# Interface variants of a minibinder against a putative bacterial transcriptional regulator

Target, a putative transcriptional regulator from bacteria: MESLGTKIRSLRKSQGLSLKQLADRIGCTASYLSMVENDRLDPSVSRLKKIVDALGKTIVDLFGESADGDIIVRKEKRARVAFPGSKMLIEILVLQAPDKKMDARLAIVAPGGGSEGDYSHPGEEFGLVIKGSLELTVDNTTYQLREGDCFYFHSTRNHRFRNAGDQEAQVVWVNHPPSW

Starting design, a 94-residue minibinder: SGLAEEVLKAAKEVLKAVENNEDADDDFVAFLTLLYKLLDDNAGVDDKNIKKMLEAVRKFAAKMEKAKNKEDVKEASEEHLKAMIEALEKYIAQ

Backbone model:
């Protein structure tokens, strides 16, 4: 199984980009990207998103496509992405497919974890807190969400989230179009 | 000279360039490549100076992830390159 860093390097090289060229697109240094590609730096969710966006991909693209239009993702077969620096684990609920119009993920957020900064992107998103609580900030307004609460907003609005509680939070998160 | 001496020489050249506000990006990447090879060759070795180099890399990575501007990058680079060089000099001398 390829590491996250190896997948990023392969995508960059397949596009004929040097570390410096990709770094310039993102607004970071080539040394930063070298550390990411060699698994010596665990990027935050927002930084990883910037990297894959600059490559014209989504985070889900790193884990391959559904080959057969499979409509079921079994719990034990979910692809998982760990973000230790963000204290978060993401389970992929919808694999990438050529005609996919949305993505979905389960965000598992340890106390103190989160997006680690603001981000925005085209589209709209929906979420449902299925365990614990979540602090969600949209356009500088902060909302406290409990288990069972849901949210919807246009993704172009600046937003961030964190688990300000003392227990693990779990959030089903859906985007249209795919942005992950 | 061996790999550790190569890494030390590269680290010192990069630090000098960073301190002088010179573009050291390519040399920095080359240095990190050599450093990772040295650290991989010493994986699992119970050596105080290898552990200090690994800790310096970890701290550097953490600072670089949080860096918001060129001054943050420069400060992180100078601080952690110095820590790596110190550990590397002691590793070579033992």
């Amino acid at each position: 199984m390829e590491s996250l860093g190896t997948k990023i390097r392969s995508l960059r090289k397949s596009q004929g980009l040097s570390l410096k060229q990709l770094a310039d697109r993102i607004g970071c240094t080539a040394s930063y990207l070298s550390m990411v590609e060699n698994d010596r730096l665990d990027p935050s969710v927002s930084r990883l998103k910037k990297i894959v966006d600059a490559l014209g991909k989504t985070i889900v693209d790193l884990f391959g496509e559904s080959a057969d239009g499979d409509i079921i993702v079994r719990k034990e077969k979910r692809a998982r992405v760990a973000f230790p620096g963000s204290k978060m684990l993401i389970e992929i609920l919808v694999l990438q497919a050529p005609d996919k119009k949305m993505d979905a993920r389960l965000a598992i957020v340890a106390p103190g974890g989160g997006s680690e900064g603001d981000y925005s992107h085209p589209g709209e998103e929906f979420g449902l807190v299925i365990k614990g609580s979540l602090e969600l900030t949209v356009d500088n307004t902060t909302y406290q969400l409990r288990e069972g609460d849901c949210f919807y907003f246009h993704s172009t609005r600046n937003h961030r989230f964190r688990n300000a509680g003392d227990q693990e939070a779990q959030v089903v998160w859906v985007n249209h179009p795919p942005s992950w | 000279s061996g790999l550790a001496e190569e890494v030390l020489k590269a680290a010192k050249e990069v630090l000098k360039a960073v301190e002088n506000n010179e573009d050291a990006d390519d040399d920095f990447v080359a240095f990190l490549t050599l450093l990772y090879k040295l650290l991989d060759d010493n994986a699992g070795v119970d050596d105080k100076n290898i552990k200090k180099m690994l800790e310096a890399v970890r701290k550097f990575a953490a600072k670089m992830e949080k860096a918001k501007n060129k001054e943050d990058v420069k400060e992180a680079s100078e601080e952690h390159l110095k820590a790596m060089i110190e550990a590397l000099e002691k590793y070579i001398a033992q």

The site includes a helical stretch of the target bearing Ala30, Ser31, Tyr32, Ser34, Met35 and Asn38, flanked by Thr29 and by a loop that carries Arg40, Leu41, Pro43 and Ser44. Binder helix 2 runs from target Ala30 toward target Arg40. Binder helix 3 meets target Tyr32, Met35 and the loop and reaches target Arg47, while binder helix 4 touches target Thr29. All structures and effects on binding described here are computed, not measured.

## Helices 2 and 3 around target Met35 and the adjoining loop

The variant p.Tyr36Phe ranks higher than the starting design and is carried forward. In helix 2, binder Tyr36 lies against target Asn38 and Arg40. Phenylalanine keeps both contacts and adds target Met35, although a backbone hydrogen bond from binder Glu65 to target Arg47 is lost. Without its hydroxyl, the ring probably settles more easily beside the nonpolar methionine.

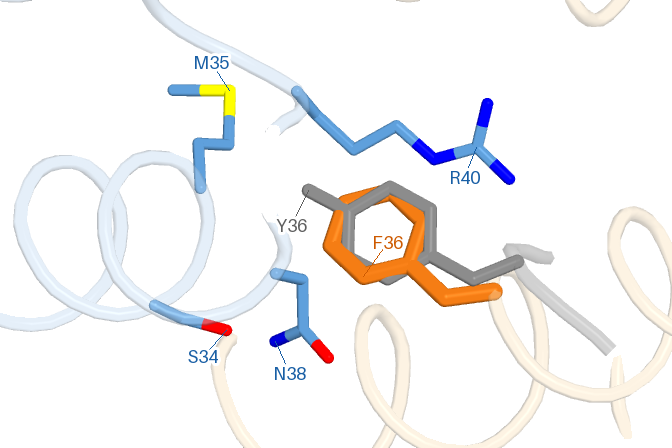
Binder p.Tyr36Phe, with the old side chain in gray, the new one in orange, and target Ser34, Met35, Asn38 and Arg40 in blue. Here and below, any dashes link polar atoms that lie close in one sampled model; the text goes by what most predictions agree on, which may be fewer bonds.

With p.Ala61Glu, predicted binding is greatly reduced relative to the best design so far. Binder Ala61, in helix 3, rests its methyl group on target Leu41, whereas the variant cannot be placed reliably on the target. A longer, charged side chain plausibly fits poorly against this hydrophobic surface.

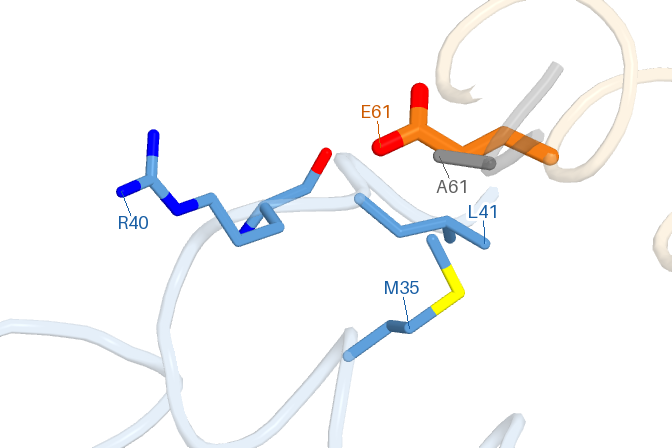
Binder p.Ala61Glu beside target Met35, Arg40 and Leu41.

The calculation strongly disfavors p.Phe60Met. Either side chain at this helix 3 position touches target Met35, but the surroundings shift. Binder Val57 loses target Arg40, binder Met64 loses target Met35, and binder Glu65 loses its hydrogen bond to target Tyr32. In return, binder Leu32 reaches target Met35 and the backbone bond to target Arg47 reappears. The rigid ring may support neighboring contacts better than a flexible chain does.

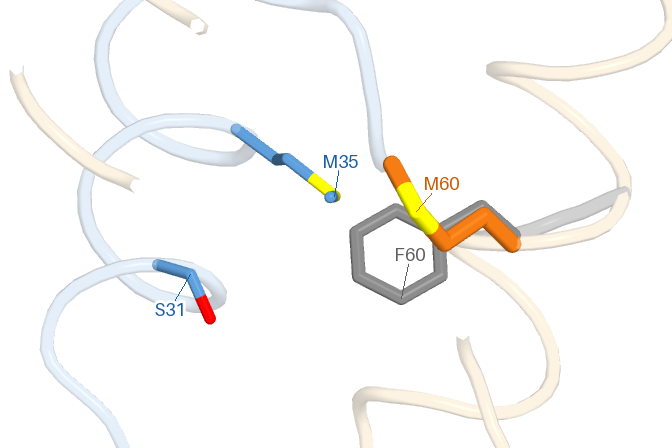
Binder p.Phe60Met with target Ser31 and Met35.

Also in helix 3, p.Glu65Arg ranks far lower than the best design so far. Binder Glu65 hydrogen-bonds to target Tyr32 and Ser44 and lies against Pro43 and Arg47. Arginine instead bonds to target Ser86 and the backbone of Asp42 and Gly85, and forms a salt bridge with target Glu116, previously a nearby like charge. Binder Asp25 meanwhile trades its salt bridge with target Lys20 for hydrogen bonds to target Ala30 and Ser31. The new interactions apparently cannot replace the glutamate's network.

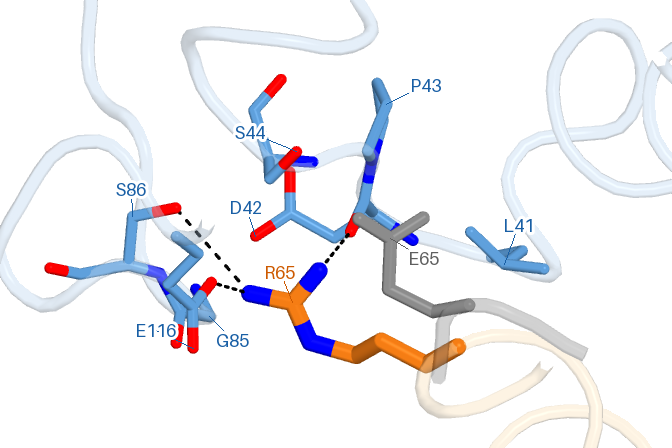
Binder p.Glu65Arg among target Leu41, Asp42, Pro43, Ser44, Gly85, Ser86 and Glu116.

## The edge at target Thr29 and Ser31

Predicted binding is essentially unchanged by p.Val73Ile, and valine is retained. Both residues contact target Thr29 from binder helix 4. Each is β-branched and nonpolar, and the extra carbon of isoleucine finds no new partner.

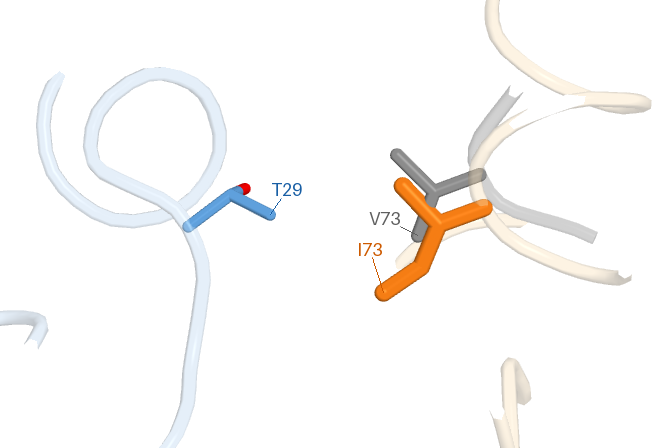
Binder p.Val73Ile next to target Thr29.

The mutation p.Phe28Met is predicted to strengthen binding, and it joins Phe36 in the best design so far. This helix 2 position touches target Ser31 before and after. Nearby, binder Asp25 gains contact with target Thr29 and hydrogen bonds to the backbone of target Ala30 and Ser31, giving up its salt bridge with target Lys20. Binder Val29 also leaves target Leu19. The slimmer methionine may let binder Asp25 approach the start of the target helix, where free backbone NH groups typically suit a carboxylate.

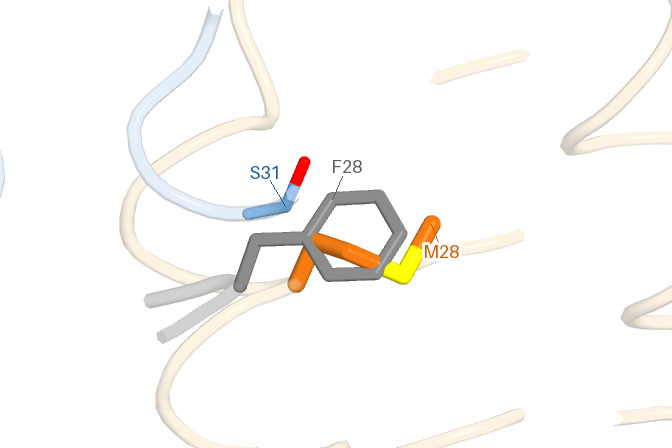
Binder p.Phe28Met next to target Ser31.

## The surface from target Ser31 to Arg47

The double variant p.Phe36Val + p.Leu54Met ranks far worse. Beforehand, binder Phe36 spans target Met35, Asn38 and Arg40, while binder Leu54 in helix 3 only grazes that arginine. No dependable model of the variant complex emerges. Valine is probably too short to replace the ring, but the effects of the two mutations cannot be separated.

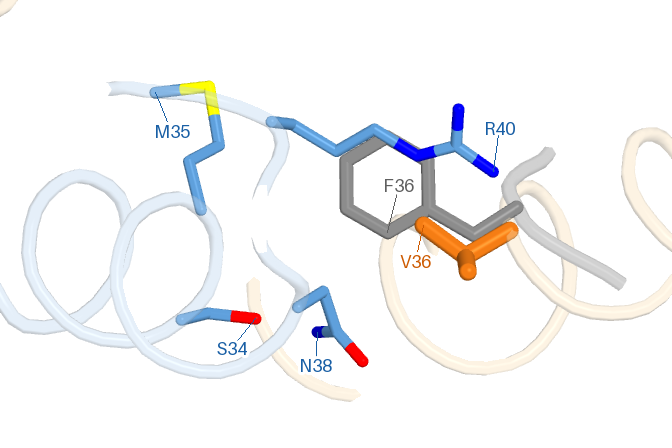
Binder p.Phe36Val with target Ser34, Met35, Asn38 and Arg40.

For p.Glu65Val, predicted binding is sharply reduced. Binder Glu65 hydrogen-bonds to target Tyr32 and to the side chain and backbone of target Ser44, and with valine the binder's placement becomes uncertain. A short hydrocarbon side chain cannot accept these bonds, which is the likely cause.

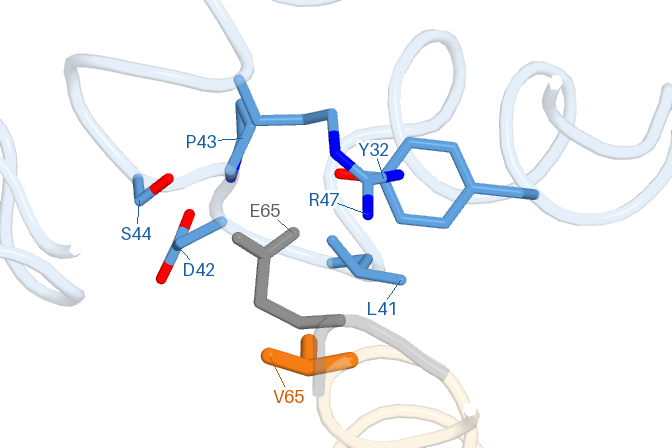
Binder p.Glu65Val among target Tyr32, Leu41, Asp42, Pro43, Ser44 and Arg47.

In the binder loop after helix 3, p.Ala67Trp is heavily disfavored by the calculation. Binder Ala67 makes only marginal contact with target Arg47, and the variant has no well-defined binding mode. The contacts do not explain so large an effect, although the bulky indole might crowd the interface or distort the loop.

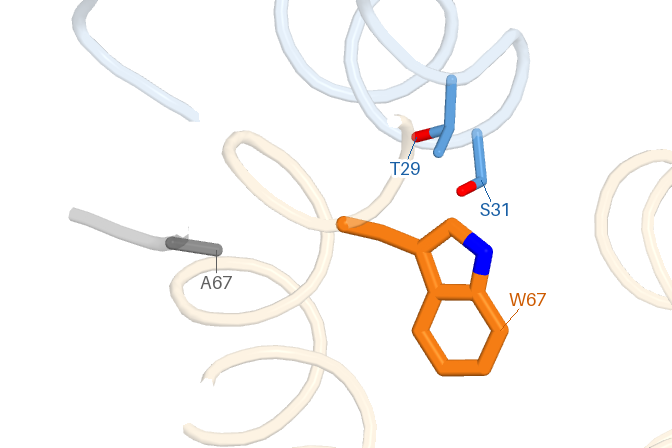
Binder p.Ala67Trp, laid onto the earlier design's pose, with target Thr29 and Ser31.

Combining p.Val57Trp + p.Ala61Ile gives a much lower rank. Binder Val57 and Ala61 sit one turn apart on helix 3, against target Arg40 and Leu41 respectively. Once both are enlarged, the calculation finds no convincing arrangement of the two proteins. Space between this helix and the target loop may be tight, though either mutation could be responsible.

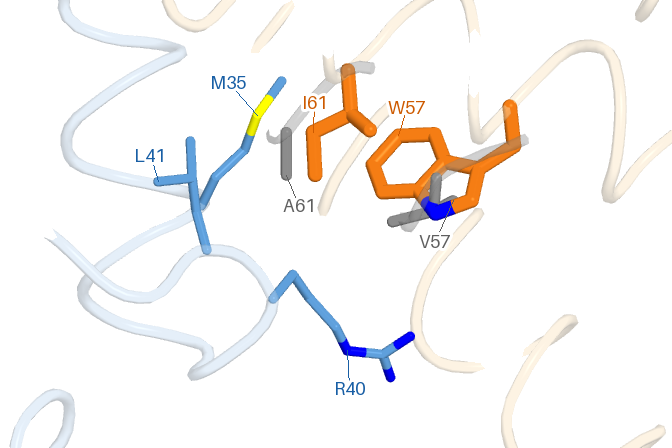
Binder p.Val57Trp + p.Ala61Ile beside target Met35, Arg40 and Leu41.

The pair p.Leu32Phe + p.Glu55Lys is predicted to weaken binding substantially. Binder position 32 in helix 2 still touches target Met35, but binder Phe36 and Met64 both lose contact with it. Binder position 55 in helix 3 has no stable target partner with either charge. The new ring may displace its neighbors from the methionine, although an indirect effect of the charge reversal cannot be excluded.

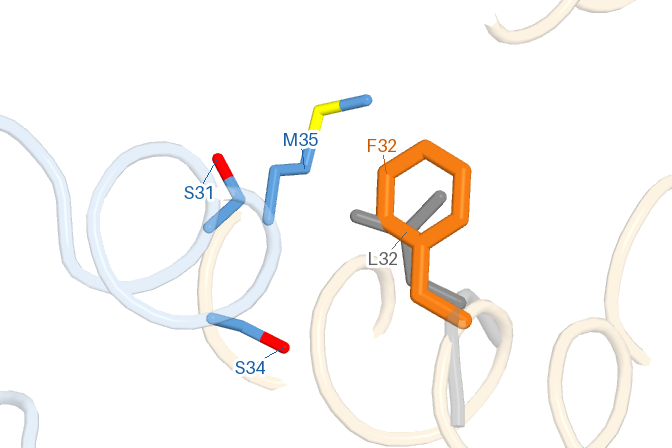
Binder p.Leu32Phe with target Ser31, Ser34 and Met35.

## Charged positions and the faces of helices 3 and 4

With p.Asp26Glu + p.Leu54Glu, predicted binding is improved, and both mutations enter the best design so far. Binder Glu54 forms a salt bridge with target Arg40, which leucine only brushed. In helix 2, binder Glu26 just reaches target Lys20, whereas aspartate had no lasting contact. The salt bridge is the more evident explanation, but neither mutation is tested alone.

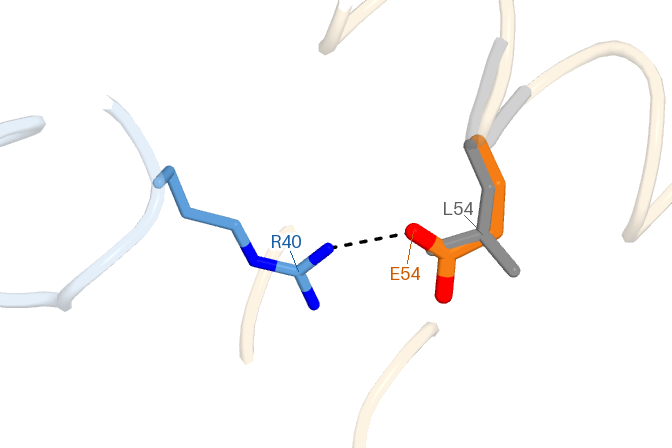
Binder p.Leu54Glu next to target Arg40.

The charge reversal p.Glu65Lys ranks far below the best design so far. Lysine pairs with target Glu116 and hydrogen-bonds to the backbone of target Gly85, abandoning the glutamate's contacts with target Tyr32, Pro43, Ser44 and Arg47. Binder Val29 also loses target Ser34. As with arginine, a new salt bridge seems a poor exchange for well-placed hydrogen-bond acceptors.

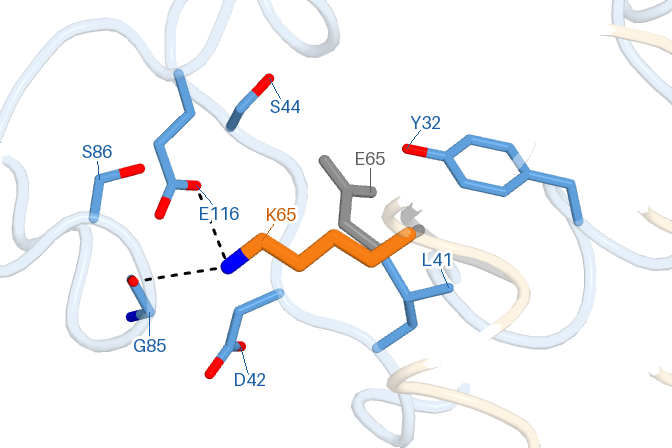
Binder p.Glu65Lys among target Tyr32, Leu41, Asp42, Ser44, Gly85, Ser86 and Glu116.

A large reduction in predicted binding accompanies p.Ala61Phe + p.Val73Ser. Binder Ala61 and Val73 contact target Leu41 and Thr29 respectively, and the variant complex is too uncertain for its contacts to be read. Crowding at position 61 would agree with the other enlargements there, but serine may also give up useful nonpolar contact at position 73.

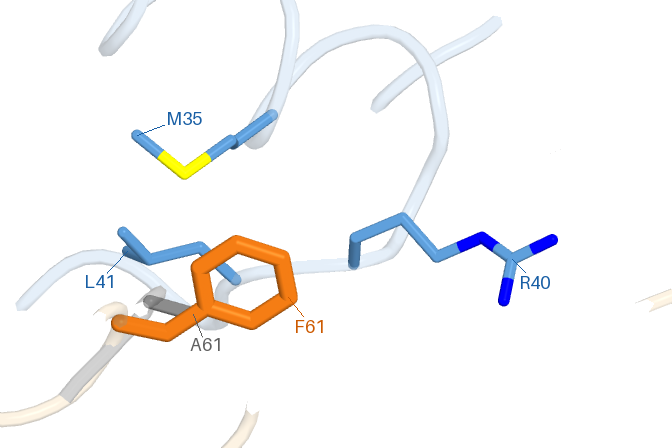
Binder p.Ala61Phe beside target Met35, Arg40 and Leu41.

The variant p.His80Phe ranks about level with the best design so far and is not carried forward. Neither histidine nor phenylalanine at this position in binder helix 4 makes persistent contact with the target, which probably explains the lack of effect.

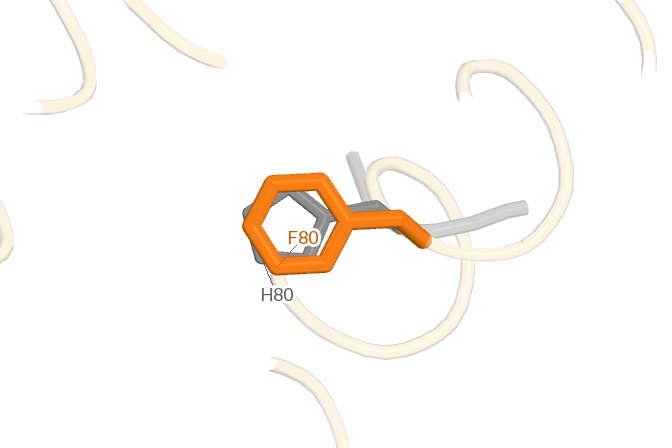
Binder p.His80Phe, with no target residue close enough to be drawn.

The calculation disfavors p.Glu26Ala + p.Glu54Val, so both glutamates stay. The light contact of binder position 26 with target Lys20 disappears, as does the salt bridge from binder position 54 to target Arg40. Binder Leu32 also loses target Ser31. The result suggests that acidic side chains suit these basic target residues, again without separating the two positions.

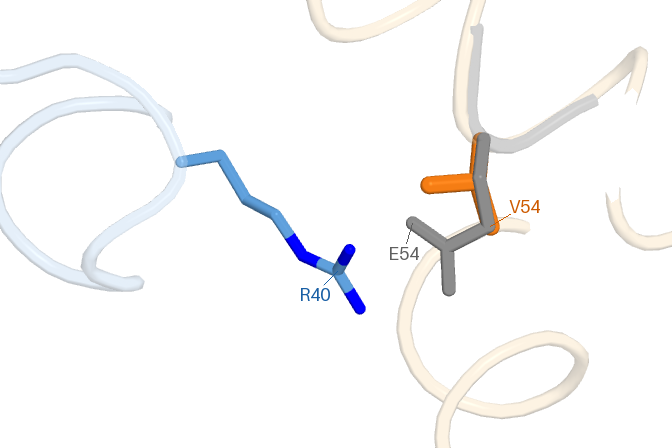
Binder p.Glu54Val next to target Arg40.

## The highest-ranked design and its interface

The best design overall carries p.Asp26Glu + p.Phe28Met + p.Tyr36Phe + p.Leu54Glu. It ranks far higher than the starting design, and its interface is predicted with confidence.

Its sequence: SGLAEEVLKAAKEVLKAVENNEDADEDMVAFLTLLFKLLDDNAGVDDKNIKKMEEAVRKFAAKMEKAKNKEDVKEASEEHLKAMIEALEKYIAQ

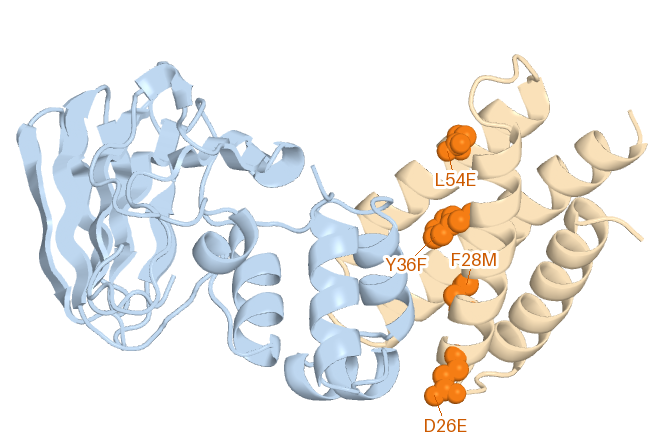
The whole final complex, with the target in pale blue, the binder in pale orange, and side chains that differ from the starting design as orange spheres.

The predictions favor a nonpolar cluster around target Met35, formed by binder Phe36, Phe60 and Met64, with Leu32 alongside. Phenylalanine is preferred to tyrosine at position 36 and to methionine at position 60. Valine at 36 and phenylalanine at 32 appear only in strongly disfavored pairs. Near target Ser31, methionine is preferred to phenylalanine at binder position 28, in a model where binder Asp25 bonds to the target backbone.

Around this cluster, the calculations favor acidic side chains. Binder Glu65 supplies acceptors for target Tyr32 and Ser44, and arginine, lysine and valine all rank far lower there. Binder Asp40 and Glu54 pair with target Arg40, although the support for Glu54 is shared with Glu26.

Added bulk is best avoided at binder Ala61, facing target Leu41, and at Ala67 in the binder loop. Every variant that enlarges either ranks far lower, whether the mutation comes alone or in a pair. In binder helix 4, isoleucine at position 73 and phenylalanine at position 80 are tolerated but offer no predicted gain.